The target is a TIGR00725 family protein from Bacteroidota.

Target sequence: MNASRVQATVIGDSDAEPEALTAAEAVGAILARLGVTVVTGGRGGIMEAASKGAAEAGGLTVGVLPFEDSSKANSWCKVVIPTGLGHARNYVNILCGDFIIVIGGGAGTLSEMCFAWIQNKPIFALKAFGGYAQEFAGKQLDSLRPDVVISCENLRELEKKIGDWLHLDNILN

Starting nanobody, numbered sequentially along the chain: QLQLVESGGGLVQAGGSMRLSCAASRNIRNDVVGWHRQAPGKQRELVAKIRRGKIDYADSVKGRFTISRDNTKNTVYLQMNSLKVEDTAVYYCAAVGLQSRKLYWGQGTQVTVSS

Folding the sequences together gives this model.
Amino acid sequence: MNASRVQATVIGDSDAEPEALTAAEAVGAILARLGVTVVTGGRGGIMEAASKGAAEAGGLTVGVLPFEDSSKANSWCKVVIPTGLGHARNYVNILCGDFIIVIGGGAGTLSEMCFAWIQNKPIFALKAFGGYAQEFAGKQLDSLRPDVVISCENLRELEKKIGDWLHLDNILN
Amino acid sequence: QLQLVESGGGLVQAGGSMRLSCAASRNIRNDVVGWHRQAPGKQRELVAKIRRGKIDYADSVKGRFTISRDNTKNTVYLQMNSLKVEDTAVYYCAAVGLQSRKLYWGQGTQVTVSS
């Protein structure tokens, strides 16, 4: 059966430190090996690194661009969606994910975290690379949800928690 | 942390229909939710489960039962059509919490199908 209908949106800055880029690449590879389609904003930085890691591991990658011009996607996006929506693209990007992974991040990333929170999506924060991922790891964004942004100390913990989430329905068997 | 309350059970003639409801004390959009049943003298068995858009049914109810969810009401339904005497059981709502991975059960509702 086709269990590969699971998609993750990876968010983070378009300009990031080398250590965060290496981690994002590893996140992309982890998702691909788990059979999860990787969705990003299709631009540089974290988005490009996650797409590269996924593509090199044989995974499907989707870039959701703010532009009308698909040629502006990083070269690792197999499917390119030129929305032409500017900043509103961030909402579409989040809607695509069954769960969200956040690495670092400034204001644009925070806006996506808020959309994910409002849409009741699980948010996995890779804590080690600062930004709003670190700030909100283990915390609620507001009191309207009883759960928290899922804190992940490292890649090993992230992979475990994603795997647990992916197989949650087995507990009912 | 999560309370589940079933309703809608009762007595129904074979061939009839019935809808069970399971009201949750919080948003369950991301949780796995399902229905189990336990007939007298038998083990509790999974009837149907739903996780977002993925639905699974037991073979014995496939085509007759439909699980659905209304996220605005935090409620999961089990529509039971073409009921058979063999469907007589206590029906339990169950959910698995997203982060806790803990299994929560309702108190159960009796469904009795008479010939």

All structures and binding outcomes here are computed predictions, not measurements.

Candidate 1, p.Val32Lys + p.Gln99Leu, ranks far lower than the starting baseline. In the baseline, CDR1 Val32 rests against target Leu168, Asp169 and Leu172, while CDR3 Gln99 hydrogen-bonds to the backbone of target Val148. The variant cannot be placed reliably. A charge among the leucines or the loss of the glutamine's amide could each be responsible.

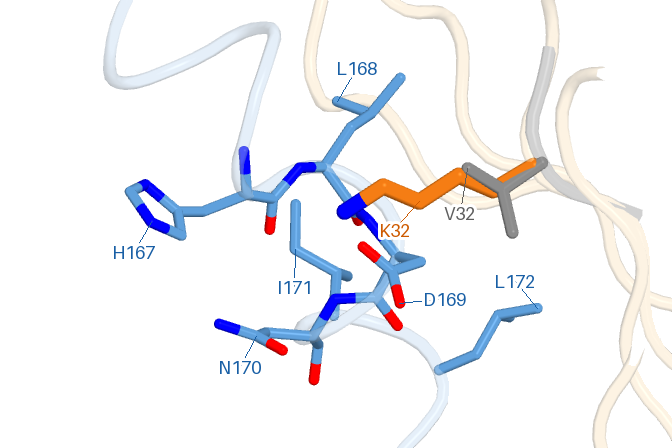
The p.Val32Lys variant is overlaid on the baseline pose near target Leu168, Asp169 and Leu172, with the old side chain gray, the new one orange and target residues blue. Only one of the repeated predictions is pictured each time, with dashes for its possible hydrogen bonds; only those that persist from model to model count as bonds in the text.

Candidate 2, p.Arg51Asp + p.Val96Ile, also ranks far lower. CDR2 Arg51 normally bonds to the target backbone at Trp165 and Leu166 and forms a salt bridge with Asp169. No dependable pose emerges. Aspartate may repel that acidic partner, although the extra bulk at binder position 96 could contribute too.

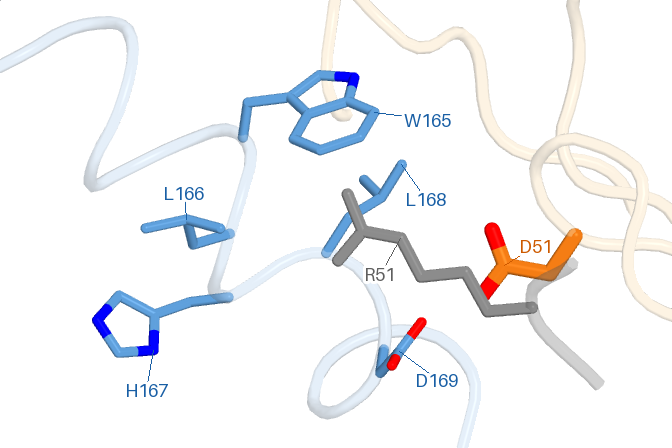
Mutation p.Arg51Asp is shown beside target Trp165, Leu166 and Asp169.

Candidate 3 carries p.Val96Tyr + p.Leu103Trp and ranks much lower. In CDR3, Val96 fits against target Leu168, Ile171 and Leu172, and Leu103 only grazes the last of these. The variant's placement is uncertain, but two large rings plausibly crowd this hydrophobic patch.

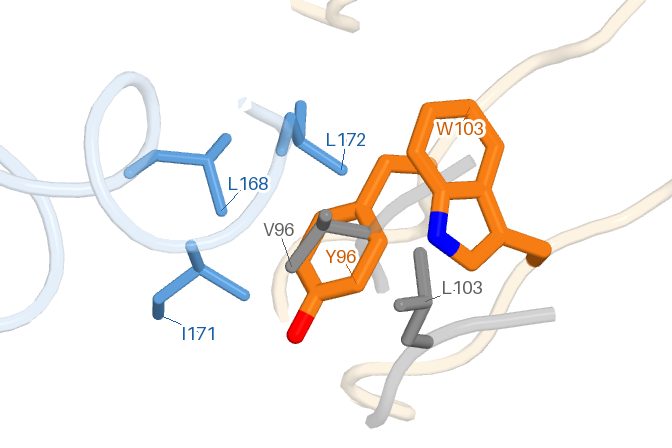
Mutations p.Val96Tyr + p.Leu103Trp appear with target Leu168, Ile171 and Leu172.

With p.Leu98Tyr, candidate 4 ranks far higher and becomes the baseline. CDR3 Leu98 lies against target Pro122 and Trp165. Tyrosine keeps both contacts, extends to target Asp147, and hydrogen-bonds to it and to Arg145. Its ring and hydroxyl appear to suit a nonpolar surface with a charged rim. Elsewhere, framework His36 and Leu46 pick up target Asn173.

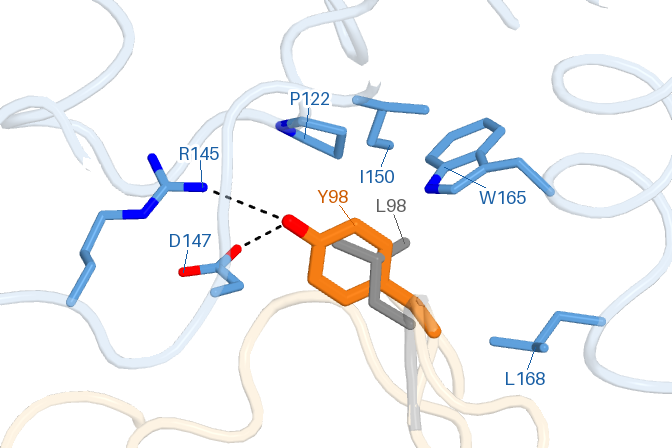
Mutation p.Leu98Tyr is shown among target Pro122, Arg145, Asp147 and Trp165.

Candidate 5, p.Val32Asn, ranks far lower than this baseline. Asparagine keeps the valine's contacts with target Leu168, Asp169 and Leu172 and adds hydrogen bonds to the backbone of the first two. These bonds probably fail to repay the cost of burying a polar amide between leucines.

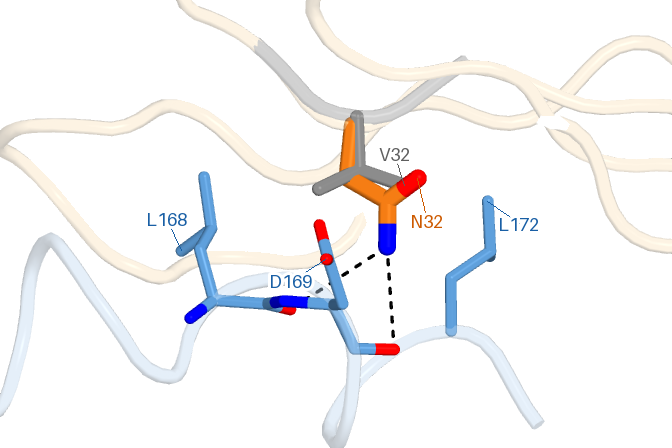
Target Leu168, Asp169 and Leu172 are drawn around p.Val32Asn.

For candidate 6, p.Gln99Asn, the ranking is again far lower. The shorter amide still bonds to the backbone of target Val148 and touches Asp147, but it no longer reaches Ile150. Glutamine's extra methylene seems to let it make the bond and the nonpolar contact at once.

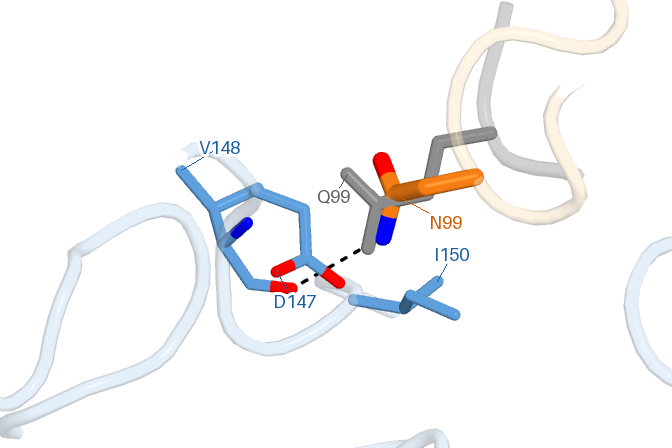
Mutation p.Gln99Asn appears alongside target Asp147, Val148 and Ile150.

Candidate 7 combines p.Gly34Asn + p.Ala94Ser and ranks much lower. Gly34 in CDR1 and Ala94 in CDR3 each make only glancing contact with target Leu172, and the variant yields no trustworthy complex. Larger, more polar side chains may intrude on the space this leucine occupies or disturb the nanobody itself.

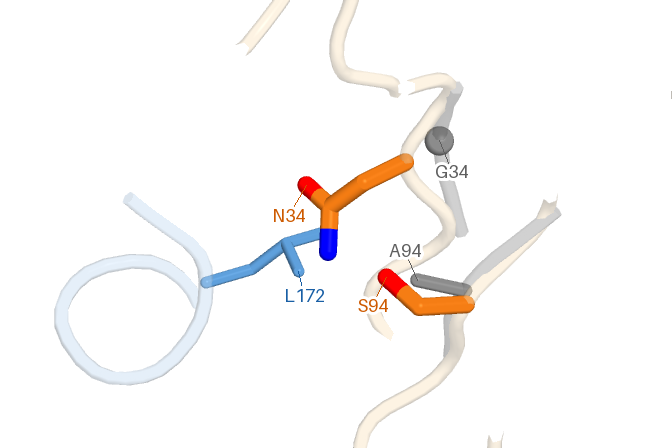
The p.Gly34Asn + p.Ala94Ser variant is superimposed on the baseline pose near target Leu172.

Candidate 8, p.Arg52Tyr + p.Gln99Lys, ranks far lower. In the baseline, CDR2 Arg52 forms a salt bridge with target Asp98 and leans on Trp165. The mutations remove both that positive charge and the amide that bonds to target Val148. No reliable pose is available, though candidate 6 suggests that losing binder Gln99 could be enough.

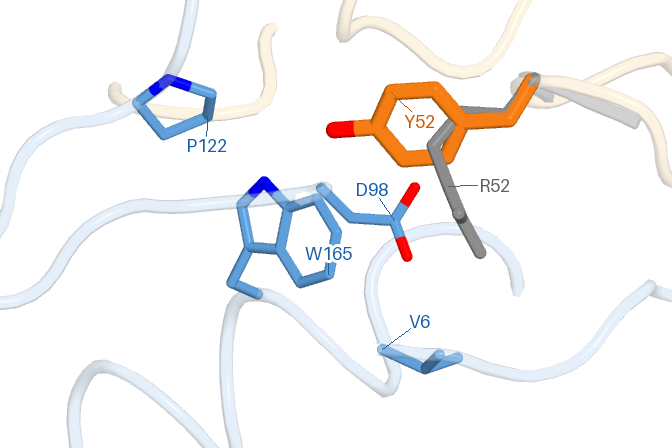
Mutation p.Arg52Tyr is overlaid on the baseline pose with target Val6, Asp98, Pro122 and Trp165.

Candidate 9, p.Gly97Thr, ranks about level with the baseline and is not kept. Either residue at this CDR3 position only brushes target Leu168. Binder Asn27 gains contacts with target Asn120 and Pro146, while binder Tyr98 loses its bond to target Arg145, changes that may offset each other.

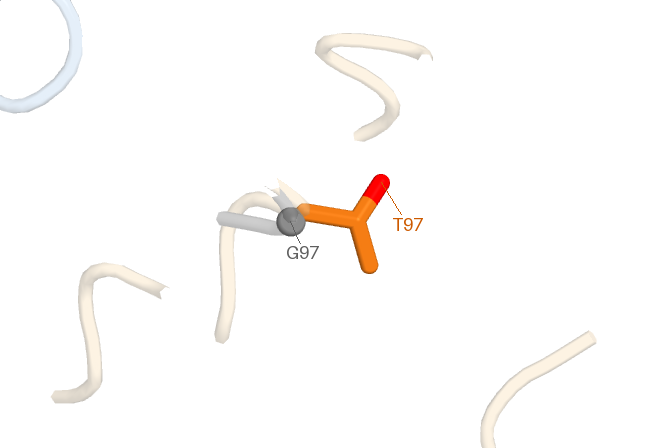
Mutation p.Gly97Thr is shown with no target residue near enough to draw.

Candidate 10, p.Gly53Lys, leaves the ranking essentially unchanged, so the baseline stays. CDR2 Gly53 scarcely meets target Met1, and lysine finds no lasting partner, presumably remaining in solvent.

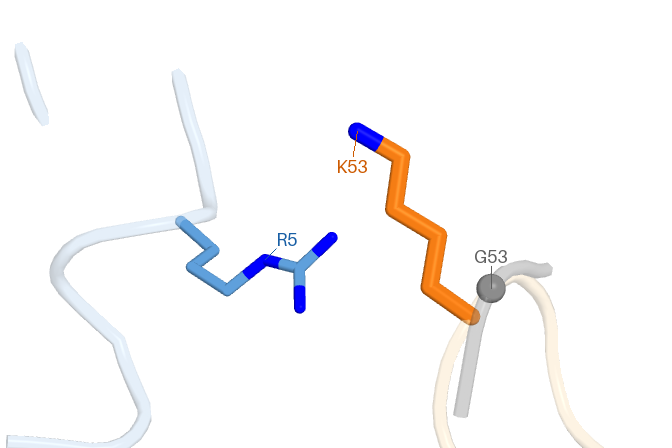
Mutation p.Gly53Lys is drawn with target Arg5.

With p.Ile55Phe + p.Val96Trp, candidate 11 ranks far lower. CDR2 position 55 stays marginal, skimming target Asn2 instead of Met1. Binder Trp96 touches target Ile171 but gives up the valine's contacts with Leu168 and Leu172. A poor fit for the large ring is a likely cause, consistent with candidate 3, although neither candidate isolates it.

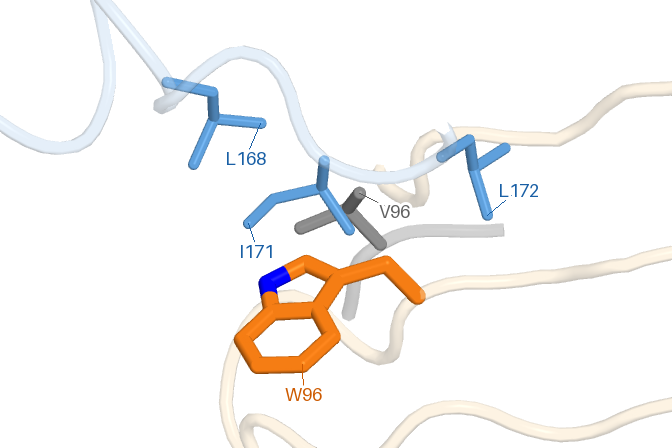
Target Leu168, Ile171 and Leu172 are shown around p.Val96Trp.

Candidate 12, p.Asn30Phe + p.Arg52Met, ranks about the same as the baseline and is set aside. In CDR1, phenylalanine trades a hydrogen bond to the backbone of target Asn120 for broader contact spanning Asp98, Asn120, Lys121, Pro122 and Trp165. Binder Met52 touches target Met1, Asp98 and Trp165 but cannot form the salt bridge. Added packing may roughly balance the lost polar interactions.

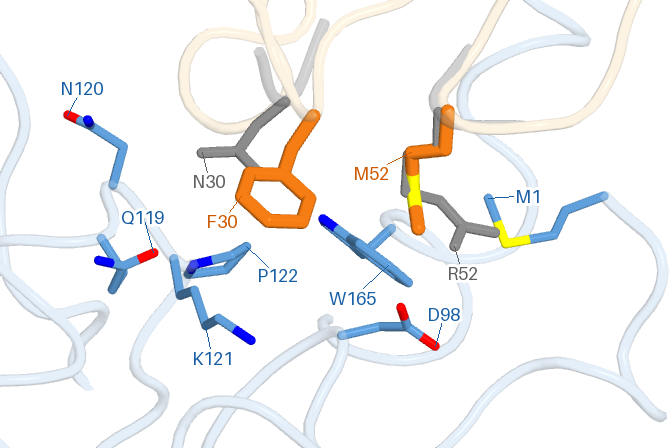
Mutations p.Asn30Phe + p.Arg52Met appear with target Met1, Asp98, Asn120, Pro122 and Trp165.

Candidate 13, p.Arg51Tyr + p.Tyr98Asn, ranks higher, and both mutations enter the baseline. Like the arginine, binder Tyr51 contacts target Trp165 and Leu168 and bonds to the Trp165 backbone. It also bonds to that tryptophan's side chain and lies against target Asp169, which regains a salt bridge with binder Lys49. Binder Asn98, by contrast, hardly reaches target Asp147 and Leu168. The contacts suggest that gains at position 51 outweigh losses at 98, but the mutations are not tested separately.

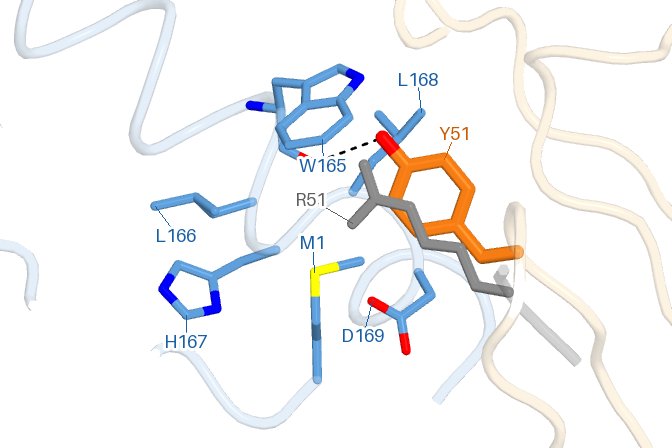
Mutation p.Arg51Tyr is shown next to target Trp165, Leu168 and Asp169.

Candidate 14 introduces p.Gly53Val + p.Asn98Tyr, ranks higher again and is carried forward. Binder Val53 meets target Ser4, where glycine has no stable contact. The restored Tyr98 settles against target Pro122 and Asp147 and hydrogen-bonds to Arg145 and Asp147. This agrees with candidate 4, although the valine may share in the gain.

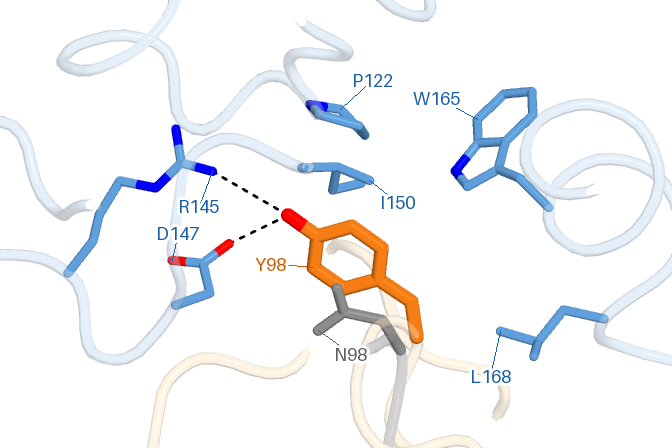
Mutation p.Asn98Tyr is drawn among target Pro122, Arg145, Asp147 and Trp165.

Candidate 15, p.Asn30Ser, ranks lower and is dropped. Serine stays against target Pro122 but loses the hydrogen bond to the Asn120 backbone, and binder Lys54 loses its bond to target Leu166. Serine is probably too short to bond as asparagine does and too small to compensate through packing, as phenylalanine may in candidate 12.

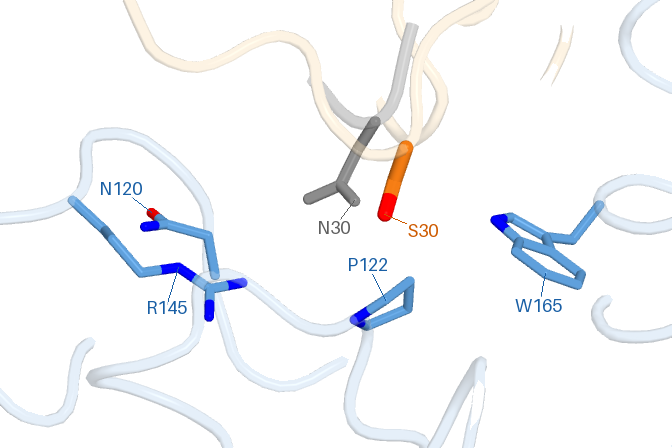
Mutation p.Asn30Ser appears with target Asn120, Pro122, Arg145 and Trp165.

The best design overall is candidate 14, which differs from the start by p.Arg51Tyr + p.Gly53Val + p.Leu98Tyr. It ranks far higher than the start, and its interface is predicted with confidence.

Final sequence: QLQLVESGGGLVQAGGSMRLSCAASRNIRNDVVGWHRQAPGKQRELVAKIYRVKIDYADSVKGRFTISRDNTKNTVYLQMNSLKVEDTAVYYCAAVGYQSRKLYWGQGTQVTVSS

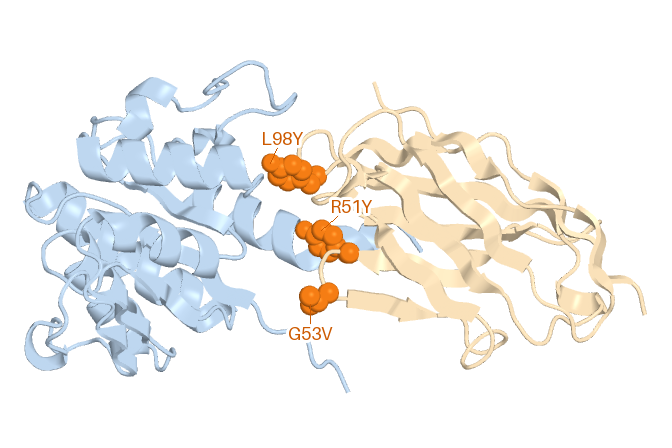
The whole final complex is shown with the target pale blue, the binder pale orange and side chains that differ from the start as orange spheres.

The predictions favor a binder that meets the target's C-terminal Leu168, Ile171 and Leu172 with compact nonpolar side chains, here Val32, Ala94 and Val96. Around that patch, binder His36, Lys49, Lys54 and Arg101 hydrogen-bond to the target backbone, and Lys54 pairs with target Asp169.

The best-supported gain is tyrosine at binder position 98, which combines a ring against target Pro122 with bonds to Arg145 and Asp147. Beside it, the predictions prefer glutamine at 99, long enough to reach both target Val148 and Ile150. Binder Tyr51 appears well matched to target Trp165, though it is tested only alongside another mutation, as is Val53. At binder position 30, asparagine is favored over serine, while positions 53 and 97 tolerate the substitutions tried.

The predictions disfavor a polar residue at binder position 32, even one that adds hydrogen bonds, and a shorter side chain at 99. On the less certain evidence of paired mutations, they also argue against large aromatics at 96, an acid at 51 facing target Asp169, and added polar bulk at binder positions 34 and 94.